User: A tryptophan sits in a loop beside a glutamate on this target, a blue (type 1) copper domain-containing protein from Gammaproteobacteria. How does the starting nanobody meet that site?

Target: MPNKSRARFITSIFILAFSFGVAQAGEHEIGMAGWEFNPAELTITAGETVVWYNDDDTNHDIAFEIEFENAPTLEKPHKVRSTKRYAMTFNQPGIYRYTCKIHRDYDMKGVIIVKEADK

Starting nanobody: QVQLQESGGGLVQAGGSLRLSCAASGNISSDYIAGWYRQAPGKERELVAGIKNPDNTKYADSVKGRFTISRDNAKNTVYLQMNSLKPEDTAVYYCAVIEYNPVGPNRFTMYWGQGTQVTVSS

Co-folded model of the target and the binder:
Amino acid sequence: MPNKSRARFITSIFILAFSFGVAQAGEHEIGMAGWEFNPAELTITAGETVVWYNDDDTNHDIAFEIEFENAPTLEKPHKVRSTKRYAMTFNQPGIYRYTCKIHRDYDMKGVIIVKEADK
Amino acid sequence: QVQLQESGGGLVQAGGSLRLSCAASGNISSDYIAGWYRQAPGKERELVAGIKNPDNTKYADSVKGRFTISRDNAKNTVYLQMNSLKPEDTAVYYCAVIEYNPVGPNRFTMYWGQGTQVTVSS
């Protein structure tokens, strides 16, 4: 009597490894492309995090106009290569103006407004 | 989905002119940025000119006064008029449409043309 088949269950190697960027609670996203930050003006609460995403095929950078903590400056900007990201947590209330030094010709700038945390 | 078709590149002598065209097809939001980028051999791609509205244009310092970007919304076409061309303008020129992401967070979606070669001989 011939045996025709044995059912084999292939253990799933179905691992969907796609990770789409999703903002976490207390995180805020800023896109970069062309000569723009989107949004150009962002208001957050002290202790929250901003994540810049370079959605462009060219480099962008981030340089704050004043020194604070370890933030990148006009003298030492932080380059964000195409498809990469950069994150900062802002712990002190204040107004933090920044620019893309690469695109200063285009007046590429933004501002982070950090408000006091609720008590 | 947006598709971009470029035309108008070629070989020209220094001091000459070329007009690049970029025809866009597909669904485009009414609020987008159009740009021309270029890439010379061994160099990184750079933004050359951009337009948000007919009266909001931006240019690299190296091309100001020589290049003019414009848009015909009825034809969904973006143009780059290049005058007083120099050998250092030699590059592949890419049209881009930069769309604000209509779904999800504050981000951008980039659409690119295939590129058109511009060669300026001395």

Model: None of these binders has been made or tested, so all structures and outcomes are predictions. Numbering runs sequentially along each chain, without an antibody scheme.

The tryptophan is target W35, and binder I33 and K58 rest against it. The nanobody's framework reaches target Y106 and the loop from D56 to N59, while CDR3 covers target E29, G31 to A33, N38 and D55.

User: What does K58->I/R107->N do in the first round?

Model: It is predicted to destabilize the complex severely. In the starting design, binder K58 lies against target W35 and Y106, and binder R107 forms salt bridges with target E29 and D55. The variant has no reliable pose. Losing positive charge at an acidic site is a plausible cause, but either mutation could be responsible.

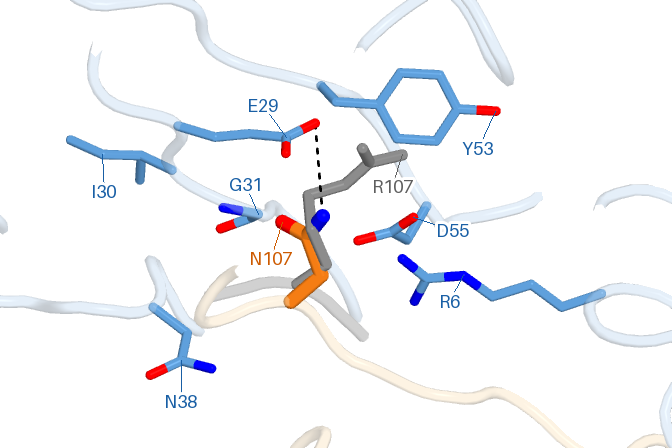
R107->N near target E29, Y53 and D55, with the old side chain gray, the new one orange and target residues blue. Dashes in these pictures mark polar contacts in a single prediction; some don't hold up in repeat predictions, and the text doesn't count them.

User: What about I51->Y?

Model: Predicted binding is about the same, so the starting design remains the current lead. Either side chain at this CDR2 position only grazes target W35. Binder P105 and R107 lose their contacts with target E29, at no evident net cost.

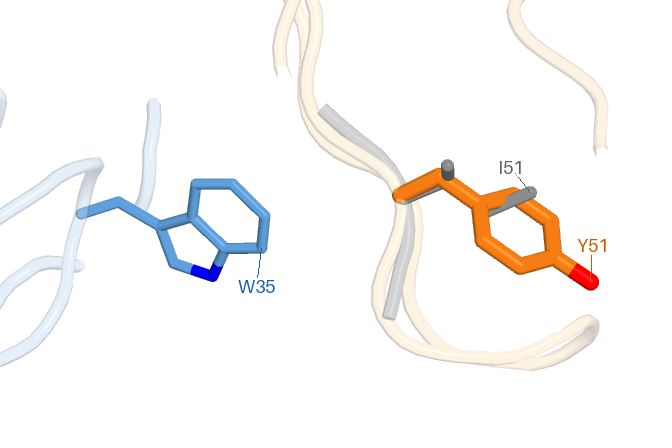
I51->Y beside target W35.

User: And I51->F/M110->K?

Model: This variant is expected to be a much weaker binder. M110, in CDR3, originally rests on target D56. Since position 51 tolerates tyrosine, suspicion falls on the lysine, although it is not tried alone. A positive charge might seem to suit this acidic loop, and without a dependable pose the contacts cannot explain the result.

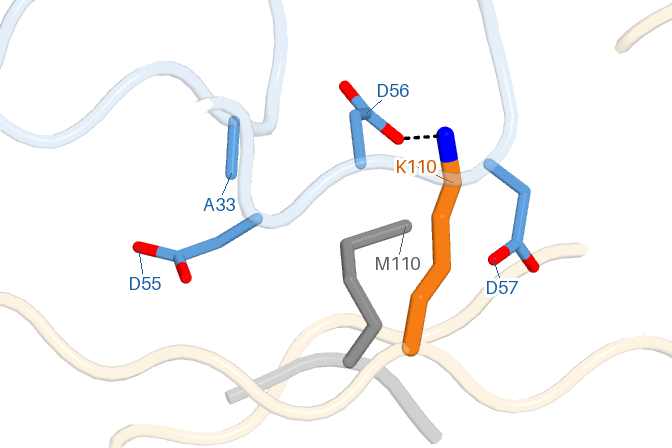
M110->K near target A33, D55, D56 and D57.

User: How does K58->R fare?

Model: It is predicted to leave the stability of the complex essentially unchanged, and it is not kept. In this CDR2 position arginine does what lysine does, lying against target W35 and Y106 and hydrogen bonding to the latter's backbone.

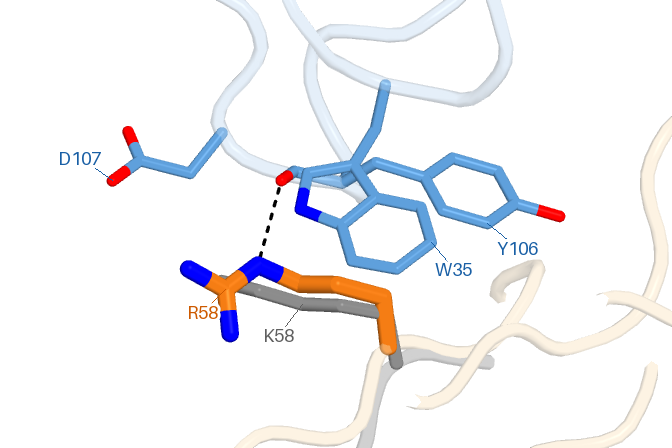
K58->R with target W35, Y106 and D107.

User: What happens with Y100->R/R107->P in CDR3?

Model: The pair is predicted to destabilize the complex greatly. Binder R100 turns a hydrogen bond with target E36 into a salt bridge, but no longer touches N38. Proline at 107 reaches target G31 and N38 while giving up the salt bridges to E29 and D55, and neighboring binder N106 loses its backbone bond to target G31. The losses apparently outweigh the gains, though neither mutation is isolated.

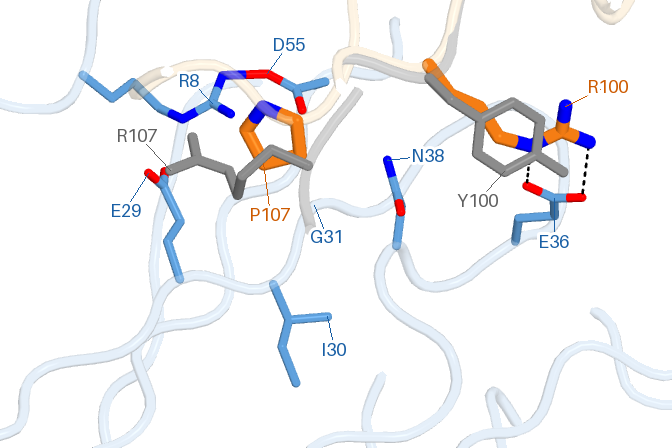
Y100->R/R107->P among target E29, G31, E36, N38 and D55.

User: And N106->Y/F108->Y in the same loop?

Model: The result is expected to be a far weaker binder. Tyrosine at binder 106 keeps asparagine's contacts. Binder F108 lies across target G31, M32 and A33, and the added hydroxyl hydrogen bonds to target E36, while binder Y100 loses its own bond to that glutamate. The tyrosines may compete for it. Binder V48 also loses its bond to target Y106, and binder R107 its bridge to target E29.

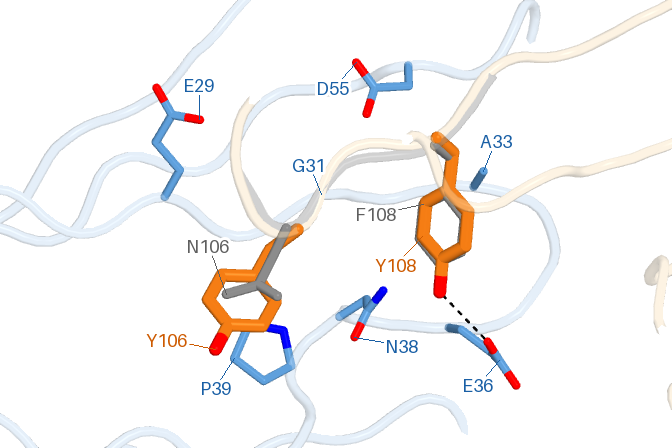
N106->Y/F108->Y with target G31, A33, E36, N38 and P39.

User: What about N106->Q/F108->Y?

Model: This is expected to be a weaker binder than the current lead. Glutamine keeps the backbone bond to target G31 and touches E29 and P39. Again binder Y108 bonds to target E36 as binder Y100 lets go. That repetition suggests the hydroxyl is unhelpful, although F108->Y never appears alone.

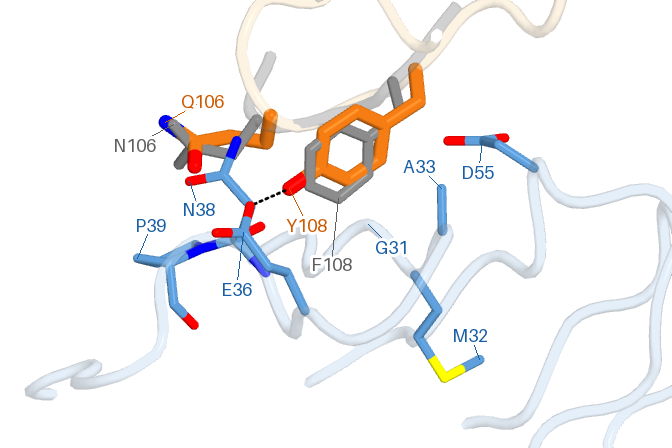
N106->Q/F108->Y with target G31, M32, A33, E36 and P39.

User: What does N106->G do?

Model: It is predicted to stabilize the complex, and this design becomes the current lead. Glycine gives up asparagine's contacts with target N38 and P39 but retains the backbone hydrogen bond to G31. Its flexibility may let CDR3 settle with less strain, but the contacts alone do not explain the gain.

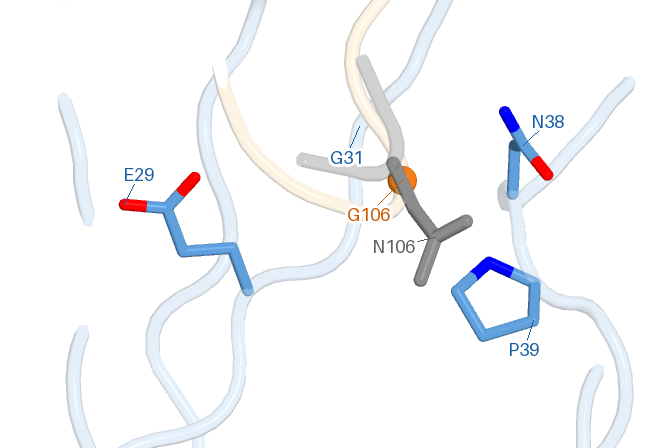
N106->G beside target E29, G31, N38 and P39.

User: From there, how does G106->S do?

Model: The serine variant is expected to be a weaker binder. The backbone bond to target G31 disappears, and serine only brushes target E29. The loop seems to lose an attachment with nothing to replace it.

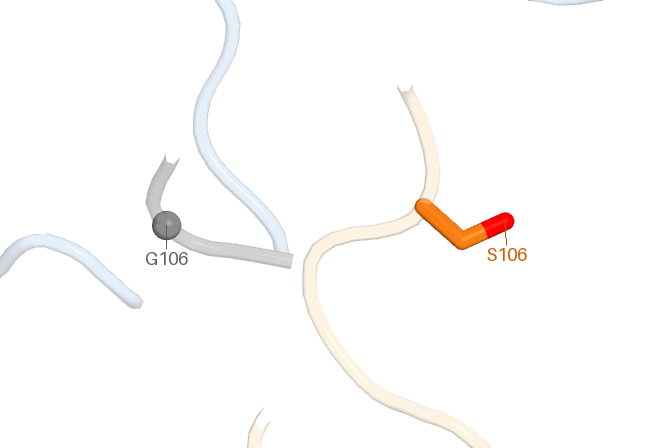
G106->S, with the old binder laid onto the new pose.

User: And Y100->R/G106->N?

Model: Together they are predicted to destabilize the complex. Binder R100 forms a salt bridge with target E36, and the restored asparagine contacts target E29 and P39 while keeping the G31 bond. Elsewhere, binder Y37 comes off target D56 and binder K52 off target W35. Undoing the favorable glycine could account for the decline, so arginine's own effect is unclear.

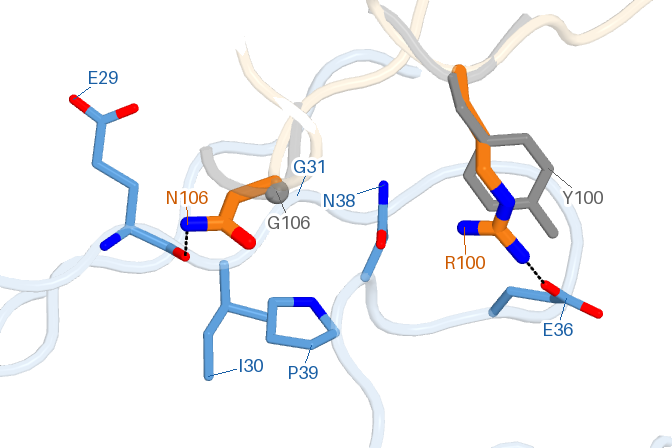
Y100->R/G106->N near target E29, G31, E36, N38 and P39.

User: What comes of G106->Y/F108->A?

Model: This design is expected to be a weaker binder. Alanine keeps the backbone bond to target D55 but cannot cover G31, M32 and A33 as the phenyl ring does. Binder Y37 also loses its hold on target D56. The new tyrosine's contacts with target N38 and P39 apparently do not compensate, though both mutations may contribute to the loss.

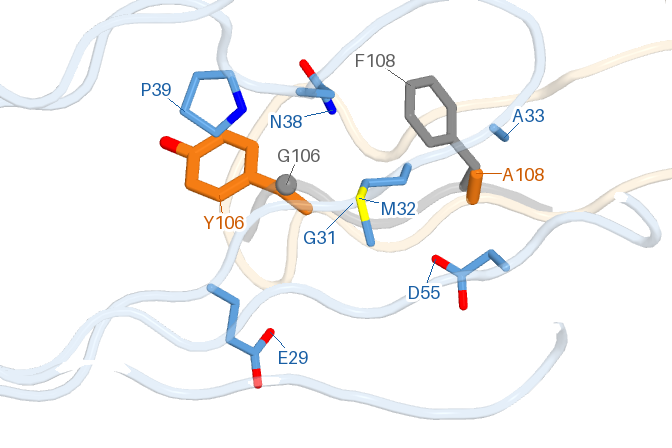
G106->Y/F108->A with target G31, M32, A33, N38, P39 and D55.

User: How about I33->P/R107->S?

Model: That combination is predicted to destabilize the complex sharply, and no trustworthy pose emerges. In the current lead, I33 of CDR1 touches target W35 and E36, while binder R107 lies on target Y53 and pairs with D55. Serine lacks that reach and charge, and proline could distort the backbone. Either may matter.

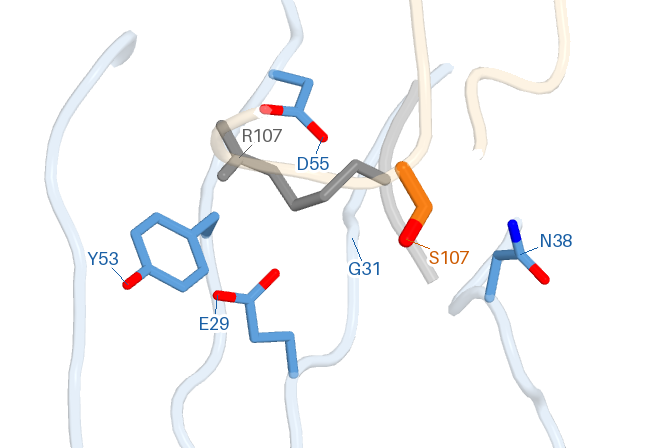
R107->S near target Y53 and D55, with the variant laid onto the earlier design's pose.

User: And G50->S/R107->K?

Model: It is expected to be a much weaker binder, again with no settled pose. Lysine keeps the charge, so arginine's flat guanidinium group may be what suits target Y53 and D55. However, binder G50 in CDR2 just skims target W35, and adding a side chain there could also be responsible.

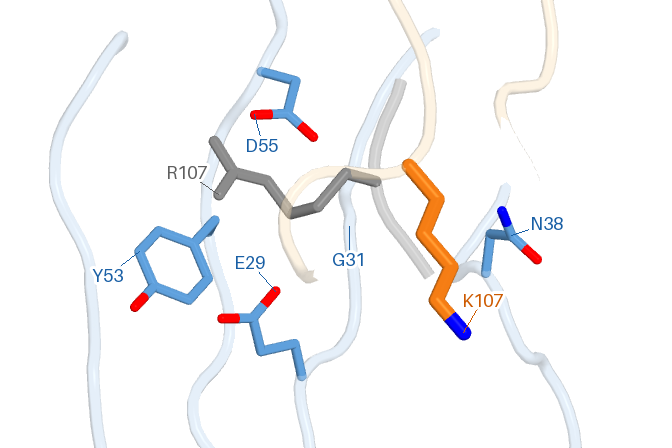
R107->K near target Y53 and D55, with the variant laid onto the earlier design's pose.

User: What does I33->R/G104->N do?

Model: This variant is expected to be a stronger binder, and both mutations join G106 in the current lead. Binder R33 still lies against target W35 and E36 and adds a salt bridge to the glutamate. In CDR3, N104 hydrogen bonds to target E29, where glycine has no lasting contact. Binder P105 and M110 gain contacts with target N38 and A33, respectively, while binder Y37 loses target D56 and binder R45 its bridge to target D57. Both new side chains suit acidic partners, so the credit cannot be divided.

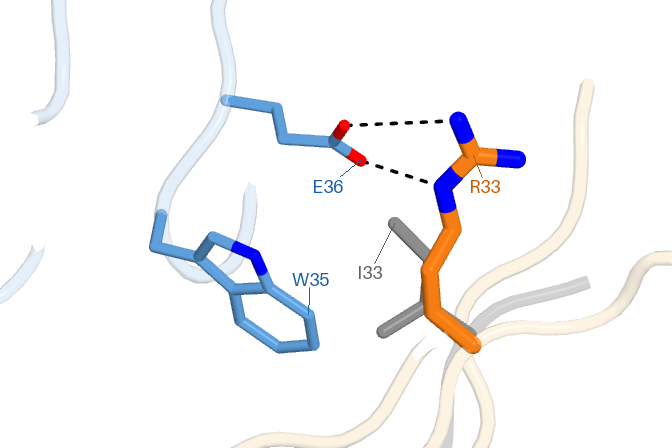
I33->R beside target W35 and E36.

User: How does K58->R behave in this background?

Model: Predicted binding hardly changes, and lysine stays. Arginine keeps the contacts with target W35 and Y106 and makes a hydrogen bond to that tyrosine's backbone, which lysine now lacks. An added bond need not bring a net benefit.

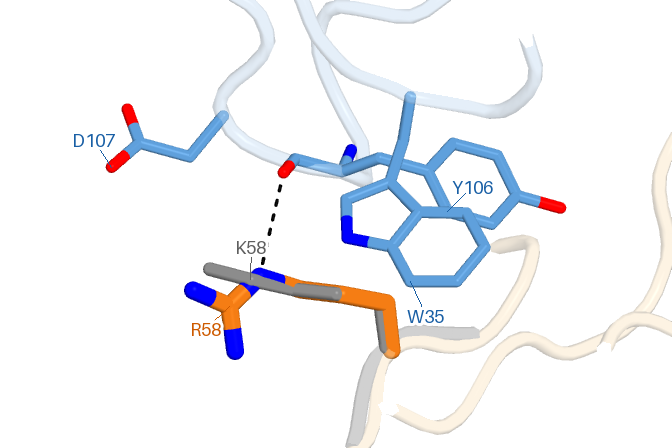
K58->R near target W35, Y106 and D107.

User: What about G106->I/T109->V?

Model: The pair is predicted to stabilize the complex, and both are carried forward. Binder I106 rests against target E29, I30 and P39, and its backbone bonds to N38 instead of G31. Unlike serine, it replaces the lost attachment, which may offset lost contacts such as binder L47 with target G34 and binder F108 with target E36. Binder 109 has no persistent target contact before or after, but valine could help shape CDR3, so isoleucine cannot take sole credit.

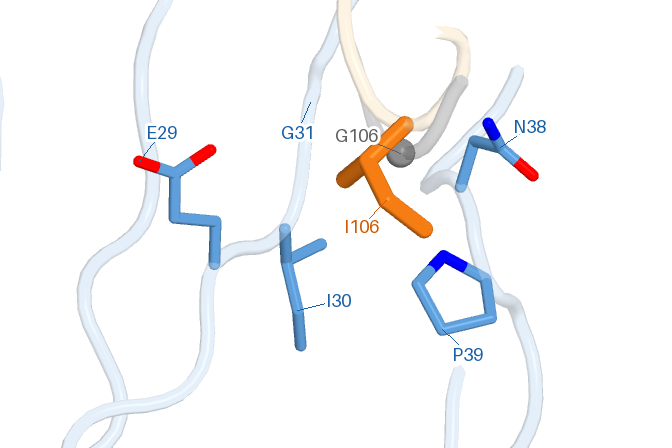
G106->I among target E29, I30, G31, N38 and P39.

User: Which design is best overall?

Model: The one carrying I33->R/G104->N/N106->I/T109->V, which has a confidently modelled interface and is expected to be a far stronger binder than the start.

Final nanobody: QVQLQESGGGLVQAGGSLRLSCAASGNISSDYRAGWYRQAPGKERELVAGIKNPDNTKYADSVKGRFTISRDNAKNTVYLQMNSLKPEDTAVYYCAVIEYNPVNPIRFVMYWGQGTQVTVSS

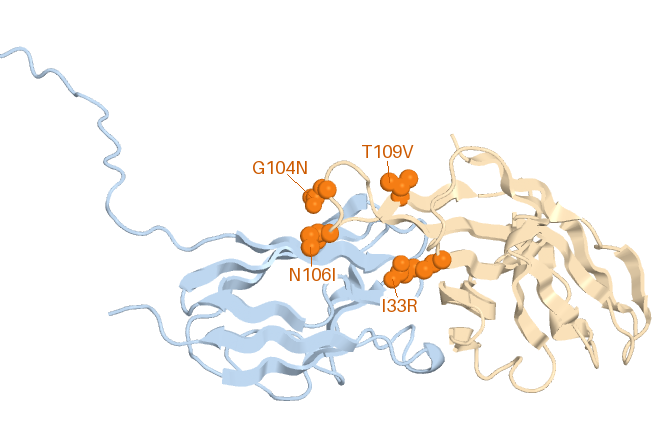
The whole final complex, with the target pale blue, the binder pale orange and side chains that differ from the start as orange spheres.

User: So what does this target want from a binder?

Model: The predictions favor positive or hydrogen-bonding side chains aimed at particular acidic residues: binder R107 at target D55, binder R33 and K52 at target E36, and binder N104 at target E29. They also favor nonpolar cover, with binder F108 over target G31 to A33 and binder M110 on target A33 and D56. Much of this evidence comes from paired mutations.

At binder 106, a backbone bond to the target seems to matter more than size, with glycine favored over asparagine or serine, and isoleucine better still when paired with V109. Binder L47 and a lysine or arginine at 58 lie against target W35 and Y106, while tyrosine at binder 51 adds nothing apparent.

The predictions disfavor every design that replaces binder R107, shrinks F108 or adds a hydroxyl to it, and those with arginine at 100 or lysine at 110. Even on this acidic surface, added positive charge appears most useful where the side chain also preserves the existing packing.